# Substitutions in a minibinder against a cyanobacterial helix-turn-helix regulator

The surface covered by this 93-residue minibinder was a mostly helical patch on a helix-turn-helix transcriptional regulator from Cyanophyceae, where tyrosine and tryptophan rings lay among charged side chains and short loops. All structures and binding effects here were computed, and experiments might show something different.

Target sequence: MLNRLKEFADAKGLTAYALWKSTSLSEPTVYRLYKDPSLIPSGKVLEGLATAFPDTTPNDWLKFDRDAA

Starting binder: SNNDDEELEELREDIKFFVEMVQDLRKDEEPKLSKSQIKALRNGFKKISRYAKKLFGLDFSREDSIFESYIRAGDYKNALKVFSSFVEKVESQ

The predicted pose of the binder on its target:
Amino acid sequence: MLNRLKEFADAKGLTAYALWKSTSLSEPTVYRLYKDPSLIPSGKVLEGLATAFPDTTPNDWLKFDRDAA
Amino acid sequence: SNNDDEELEELREDIKFFVEMVQDLRKDEEPKLSKSQIKALRNGFKKISRYAKKLFGLDFSREDSIFESYIRAGDYKNALKVFSSFVEKVESQ
Repeated sequence: MLNRLKEFADAKGLTAYALWKSTSLSEPTVYRLYKDPSLIPSGKVLEGLATAFPDTTPNDWLKFDRDAA
Repeated sequence: SNNDDEELEELREDIKFFVEMVQDLRKDEEPKLSKSQIKALRNGFKKISRYAKKLFGLDFSREDSIFESYIRAGDYKNALKVFSSFVEKVESQ
């Protein structure tokens, strides 16, 4: 499982800072995830994303390895 | 050679993030910073300063002390001004 927060932000036209500001989460959490797709968001981060972007789902923020060859 | 290129890219990403953050926070004439924002700025100053020393041989320890003094005094307007000036100097390298 990978996070795809960079791709998510890009699709919404958000910078890393704008993404972090939207979630009201600590900078090290969201910015670290944005820079490193191998990091897995905590439940608190997922709740923050769902609250900030209520029309989105975990499929928008995460990528699962089962679709890789 | 690729290690220095990776670190320079990391520095440029951090500069972009913190330039945007500082520009946003300075929109208020009397900025008030949350604990989370203060932590982010402190960590950002230290990380950018370490990379500037490693990559360019520049020492910003004096500026870090001035920034920290403003943060501790609750003078966030001047703290952000110092941060902005610091980042401009690193970016100009």

On the binder's first helix, Phe17 and Met21 lay against target Tyr17 and Trp20, with Phe17 also reaching Ala16, Glu27 and Tyr31. Binder Glu10 and Asp14 formed salt bridges with target Lys35, and binder Asp24 with target Lys21. From the second helix, Ala40 touched target Glu27. Each design was built on and compared with the reference, the best design so far, initially this starting binder.

## Design 1: Phe18Asn + Glu20Ser + Ala40Gly

For Phe18Asn + Glu20Ser + Ala40Gly, the prediction was a large loss of affinity. Binder Glu20 had hydrogen-bonded to target Thr15 and leaned on Tyr17, while binder Ala40 and, marginally, Phe18 had met target Glu27. The variant could not be placed reliably, leaving the cause unresolved.

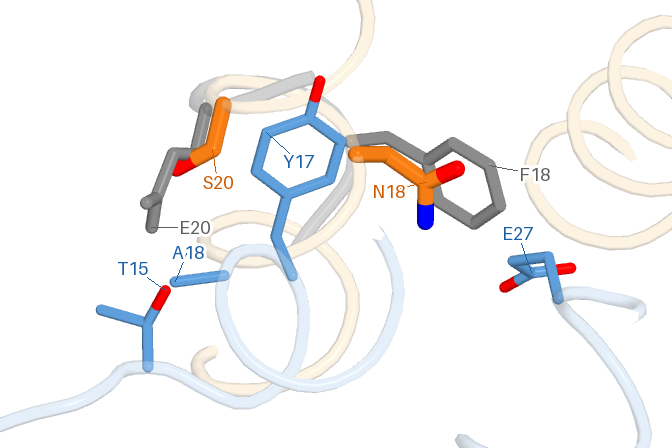
Glu20Ser and Phe18Asn near target Thr15, Tyr17 and Glu27, with old side chains gray, new ones orange and target residues blue. Dashes in these pictures mark polar contacts in a single prediction; a bond that most other predictions lack is treated as absent in the text.

## Design 2: Gln37Tyr

Introducing Gln37Tyr was predicted to lower binding. On the second helix, glutamine had only grazed target Trp20, whereas tyrosine lay against both Trp20 and Tyr17 and hydrogen-bonded to the latter. However, binder Phe17 and Ala40 lost contact with target Glu27, which may have outweighed the gain in this background.

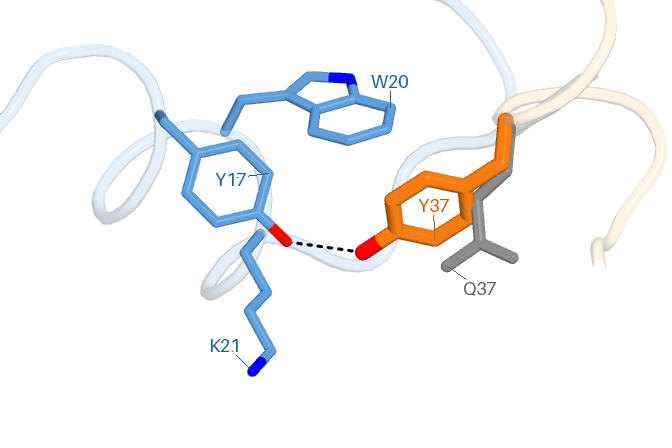
Gln37Tyr beside target Tyr17, Trp20 and Lys21.

## Design 3: Met21Phe

The binder with Met21Phe underperformed the reference in predicted binding. Phenylalanine met target Tyr17 and Trp20 as methionine had, and binder Ala40 reached target Pro28, but the same Glu27 contacts disappeared. A rigid ring may have fitted less easily than a flexible chain.

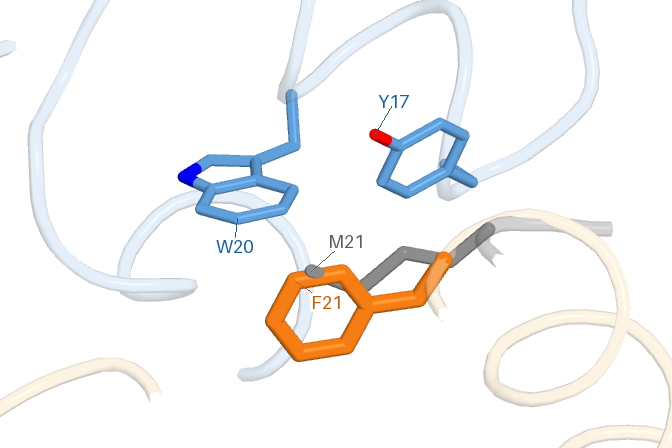
Met21Phe beside target Tyr17 and Trp20.

## Design 4: Glu13Arg

Carrying Glu13Arg, the binder formed a weaker modelled interaction than the reference. This first-helix position lost a backbone hydrogen bond with target Tyr31, and arginine only brushed Tyr31 and Lys35, perhaps repelled by the lysine. Binder Phe17 and Ala40 again parted from target Glu27.

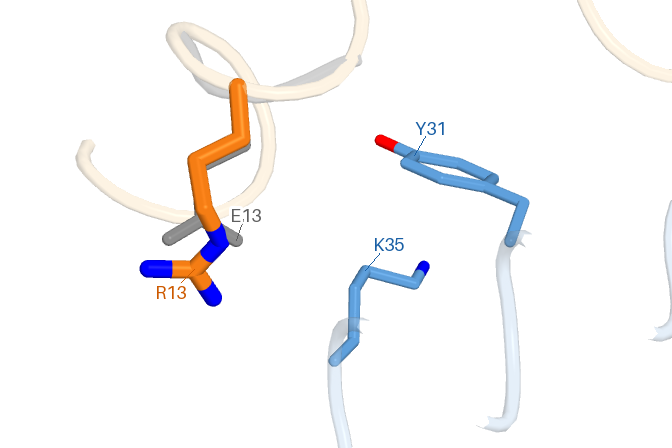
Glu13Arg near target Tyr31 and Lys35.

## Design 5: Ala40Glu

For Ala40Glu, the computed outcome was a large loss of affinity. Alanine had rested against target Glu27, so glutamate probably brought both crowding and charge repulsion. The binder shifted, leaving Glu40 skimming target Pro28 and Tyr31. Binder Glu13 and Asp14 lost their backbone hydrogen bonds with Tyr31, and binder Phe17 left target Trp20.

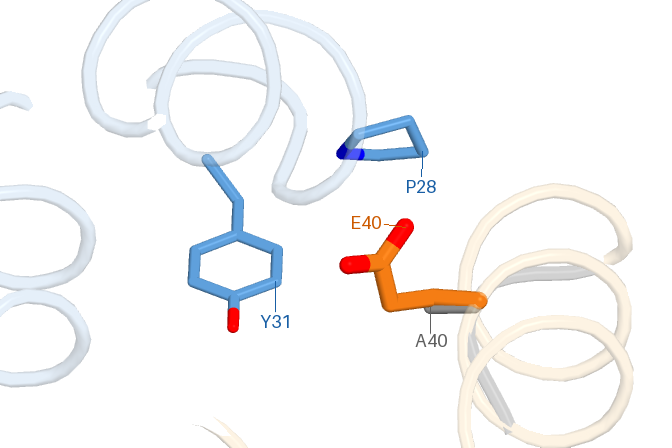
Ala40Glu near target Pro28 and Tyr31, with the old binder laid onto the new pose.

## Design 6: Glu13Leu + Asp14Arg + Ser36Arg

Introducing Glu13Leu + Asp14Arg + Ser36Arg was predicted to raise binding, and this design became the reference. Leu13 traded a backbone hydrogen bond with target Tyr31 for packing against Lys35. Position 14 gave up hydrogen bonds to Tyr31 and its salt bridge with Lys35, instead lying along Tyr31 and pairing with target Glu27.

On the second helix, Ser36 had scarcely reached target Trp20. Arg36 hydrogen-bonded to the target backbone at Trp20, Thr23 and Leu25, bonded to the Thr23 side chain, and rested against Trp20 and Ser24. Arginine suits such a site because its long chain carries several donors to exposed carbonyls. Elsewhere, binder Glu10 gained a hydrogen bond to target Tyr31 as Phe17 left that ring, and binder Lys47 no longer sat near the like-charged target Lys35. No single substitution could be credited.

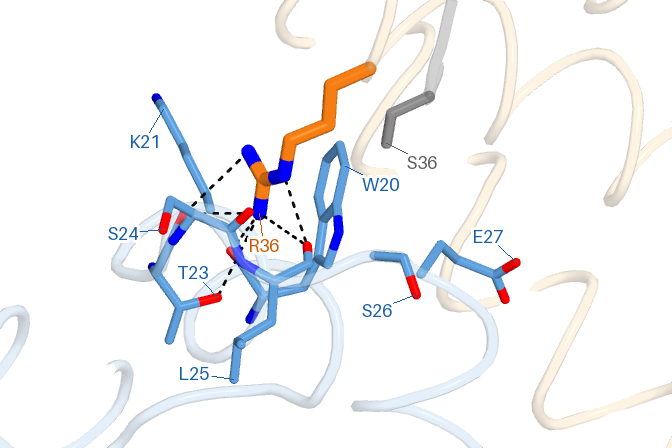
Ser36Arg beside target Trp20, Thr23, Ser24 and Leu25.

## Design 7: Phe17Leu + Arg36Phe + Ala40His

The binder with Phe17Leu + Arg36Phe + Ala40His fell far below the reference in predicted binding. No dependable complex emerged. Plausible costs included removing the broadly packed Phe17 ring, losing Arg36's hydrogen-bond donors, and adding bulk where Ala40 had met target Trp20 and Glu27.

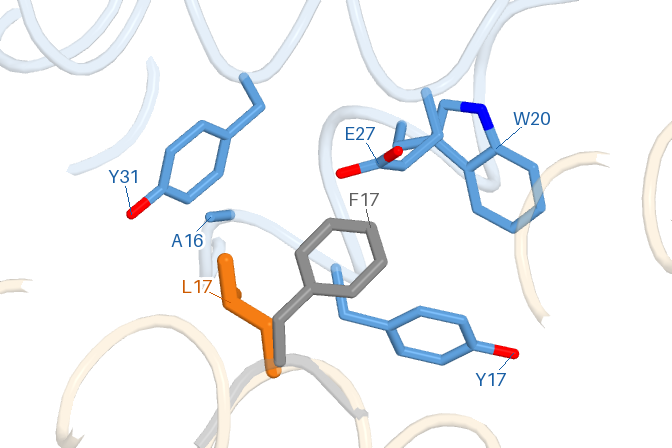
Phe17Leu among target Ala16, Tyr17, Trp20, Glu27 and Tyr31, with the variant laid onto the reference pose.

## Design 8: Leu13Ser + Phe17Trp + Glu20Tyr

Carrying Leu13Ser + Phe17Trp + Glu20Tyr, the binder was expected to interact far more weakly than the reference. Its position on the target was uncertain. Serine may have forfeited leucine's packing against target Lys35, while the larger rings may have crowded the surface around target Thr15, Tyr17 and Trp20.

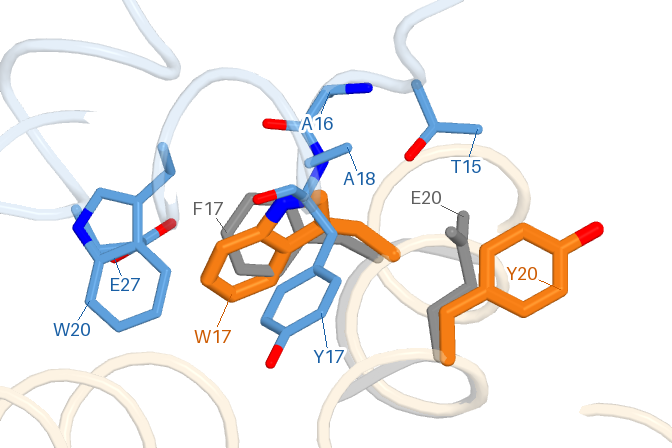
Phe17Trp and Glu20Tyr near target Thr15, Tyr17 and Trp20, with the variant laid onto the reference pose.

## Design 9: Phe18Met + Glu20Asp + Gln37Tyr

For Phe18Met + Glu20Asp + Gln37Tyr, the prediction was a gain of affinity, and all three entered the reference. Met18 relinquished contact with target Glu27, and Asp20 let go of target Thr15 while staying against Tyr17. Binder Tyr37 again hydrogen-bonded to target Tyr17 and lay against it and Trp20. Binder Arg14 gained a backbone hydrogen bond with target Tyr31 and Phe17 returned to that ring, although Arg36 lost its bond to the target Thr23 side chain.

Unlike in design 2, binder Phe17 and Ala40 kept their Glu27 contacts, suggesting that the value of Tyr37 depended on the surrounding sequence.

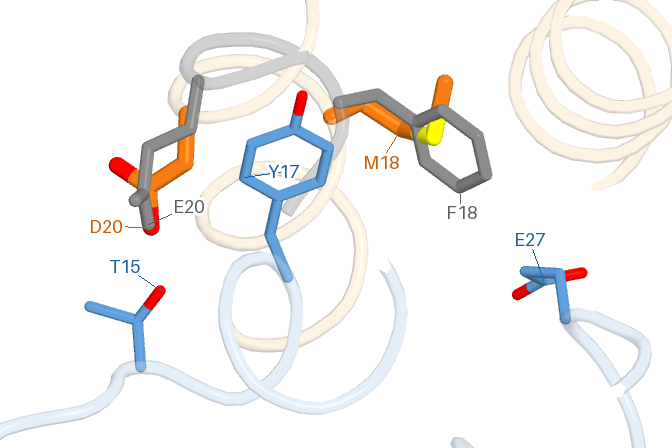
Glu20Asp and Phe18Met near target Thr15, Tyr17 and Glu27.

## Design 10: Tyr37Met

Introducing Tyr37Met was predicted to lower binding sharply. Methionine made only glancing contact with target Tyr17 and Trp20, and the hydrogen bond was gone. This single substitution isolated position 37, suggesting that a flexible hydrophobic chain could not replace the ring and hydroxyl.

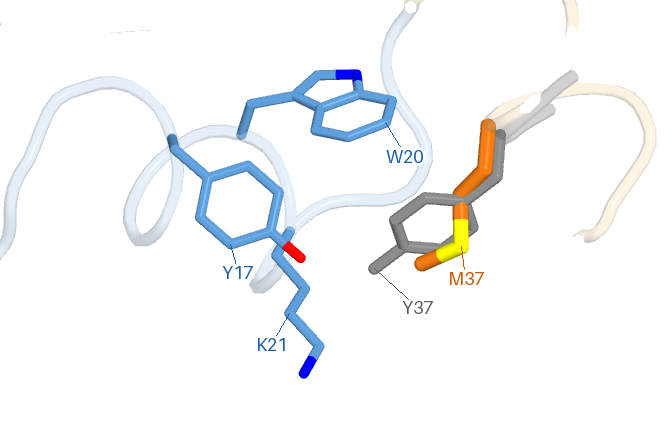
Tyr37Met beside target Tyr17, Trp20 and Lys21.

## Design 11: Glu10Asp

The binder with Glu10Asp was predicted to outbind the reference, and replaced it. Aspartate kept the salt bridge with target Lys35, packed against that residue, and added backbone and side-chain hydrogen bonds with target Tyr31. Binder Leu13 also reached target Tyr31 and Tyr34. Shortening the acid by one methylene apparently let this end of the helix settle closer.

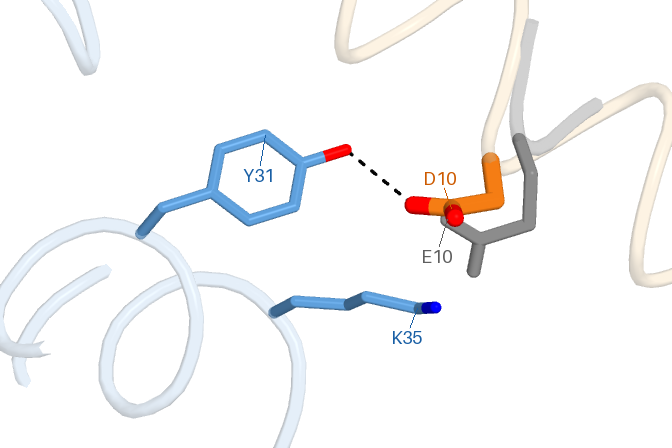
Glu10Asp beside target Tyr31 and Lys35.

## Design 12: Asp10Asn + Leu13Met + Arg36Tyr

Carrying Asp10Asn + Leu13Met + Arg36Tyr, the binder formed a far weaker modelled interaction than the reference. Neutral Asn10 made only a hydrogen bond to target Lys35, and Met13 lost target Tyr31 and Tyr34. Of the arginine's network, Tyr36 retained only bonding to the target Leu25 backbone, and binder Ala40 left target Trp20. With both helices affected, the blame could not be apportioned.

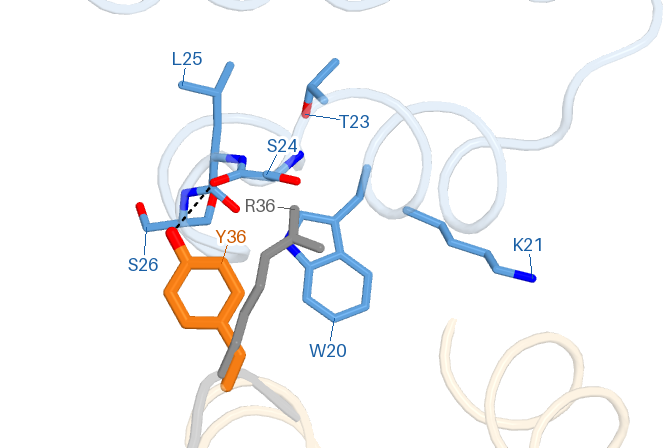
Arg36Tyr beside target Trp20, Thr23, Ser24 and Leu25.

## Design 13: Met21Phe + Arg26Ser + Tyr37Ser

For Met21Phe + Arg26Ser + Tyr37Ser, the computed outcome was a large loss of affinity. Phe21 still met target Tyr17 and Trp20, but Ser37 no longer held either. Binder position 26 had no lasting target contact before or after. Losing Tyr37 probably mattered, given design 10, though Met21Phe had also been unfavorable alone.

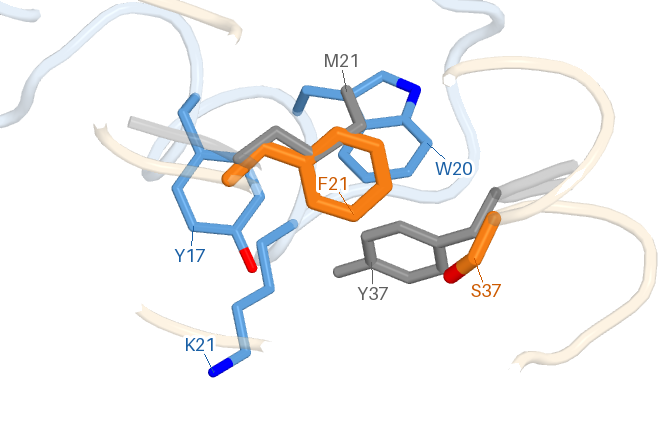
Met21Phe and Tyr37Ser near target Tyr17, Trp20 and Lys21.

## Design 14: Asp10Glu + Arg14Ala + Phe56Tyr

Introducing Asp10Glu + Arg14Ala + Phe56Tyr was expected to lower binding. Glu10 stayed paired with target Lys35 but lost the hydrogen bonds with Tyr31. Ala14 lost the salt bridge with target Glu27 and hardly reached Tyr31. Binder Leu13 and Ala40 also left Lys35 and Glu27, respectively. Binder position 56 made no persistent target contact, so the other two substitutions were likelier causes.

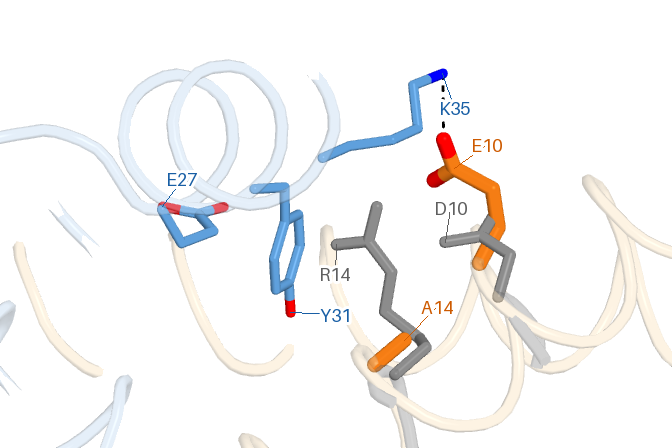
Asp10Glu and Arg14Ala near target Glu27, Tyr31 and Lys35.

## Design 15: Leu13Val + Arg36Tyr + Tyr37Asn

The binder with Leu13Val + Arg36Tyr + Tyr37Asn trailed the reference by a wide margin in predicted binding. Its placement was too uncertain to assign contacts. It had shortened the side chain facing target Tyr31, Tyr34 and Lys35, and removed both the loop-binding arginine and the neighboring tyrosine, any of which could have contributed.

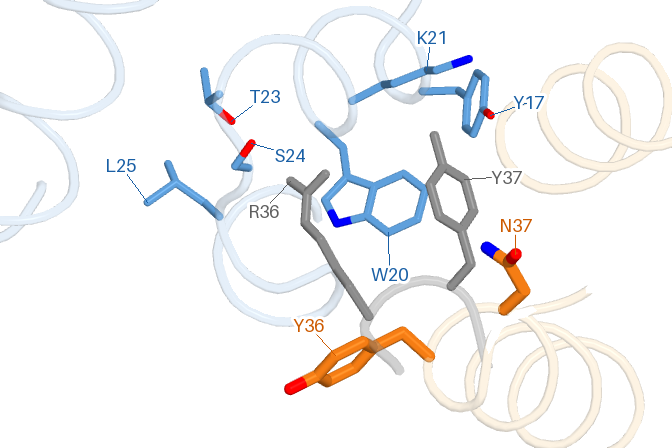
Arg36Tyr and Tyr37Asn near target Tyr17, Trp20, Thr23 and Leu25, with the variant laid onto the reference pose.

## Design 16: Leu13Arg + Arg14Glu + Arg36Leu

Carrying Leu13Arg + Arg14Glu + Arg36Leu, the binder was predicted to interact far more weakly than the reference. No trustworthy binding arrangement was found. In the reference geometry, Arg13 would have faced target Lys35 and Glu14 would have faced target Glu27, both like-charge pairings, while the Leu36 side chain could not have donated hydrogen bonds.

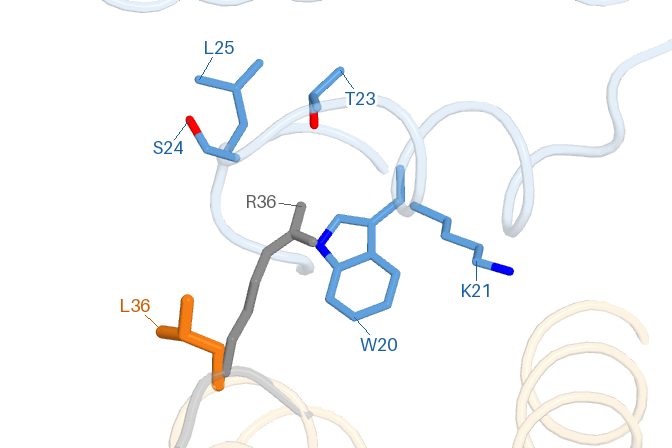
Arg36Leu near target Trp20, Thr23, Ser24 and Leu25, with the variant laid onto the reference pose.

## The final design

Design 11 was the best overall, with a confidently modelled interface and far better predicted binding than the start. It carried Glu10Asp + Glu13Leu + Asp14Arg + Phe18Met + Glu20Asp + Ser36Arg + Gln37Tyr.

Final binder: SNNDDEELEDLRLRIKFMVDMVQDLRKDEEPKLSKRYIKALRNGFKKISRYAKKLFGLDFSREDSIFESYIRAGDYKNALKVFSSFVEKVESQ

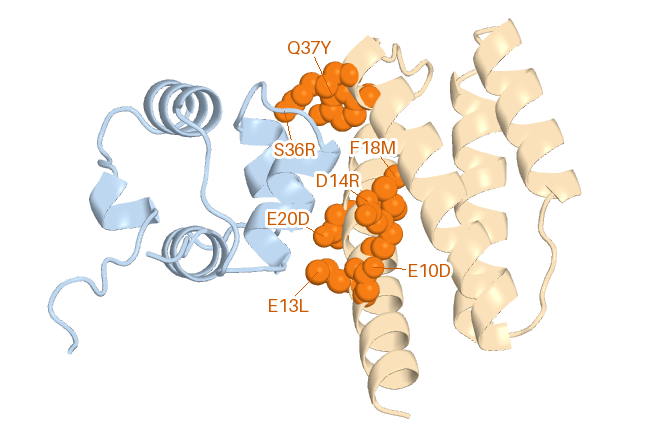
The final complex, with the target pale blue, the binder pale orange and side chains that differ from the start as orange spheres.

## What this target wants from a binder

The predictions favored covering target Tyr17 and Trp20 with binder Phe17, a flexible Met21 and, in a suitable background, Tyr37. Near target Tyr31, they favored a short acid at binder position 10 to pair with target Lys35, leucine at 13 for packing, and arginine at 14 to pair with target Glu27. Binder Arg36 supplied donors to the target backbone around Thr23 and Leu25, although it, Leu13 and Arg14 were only ever tested alongside other substitutions. Binder Asp24 and Asn43 added polar contacts but were never varied.

The predictions disfavored phenylalanine at binder position 21, glutamate in place of the small Ala40, and every design that replaced Phe17 or removed an established Arg36 or Tyr37. They also argued against introducing positive charge opposite target Lys35 or negative charge opposite target Glu27.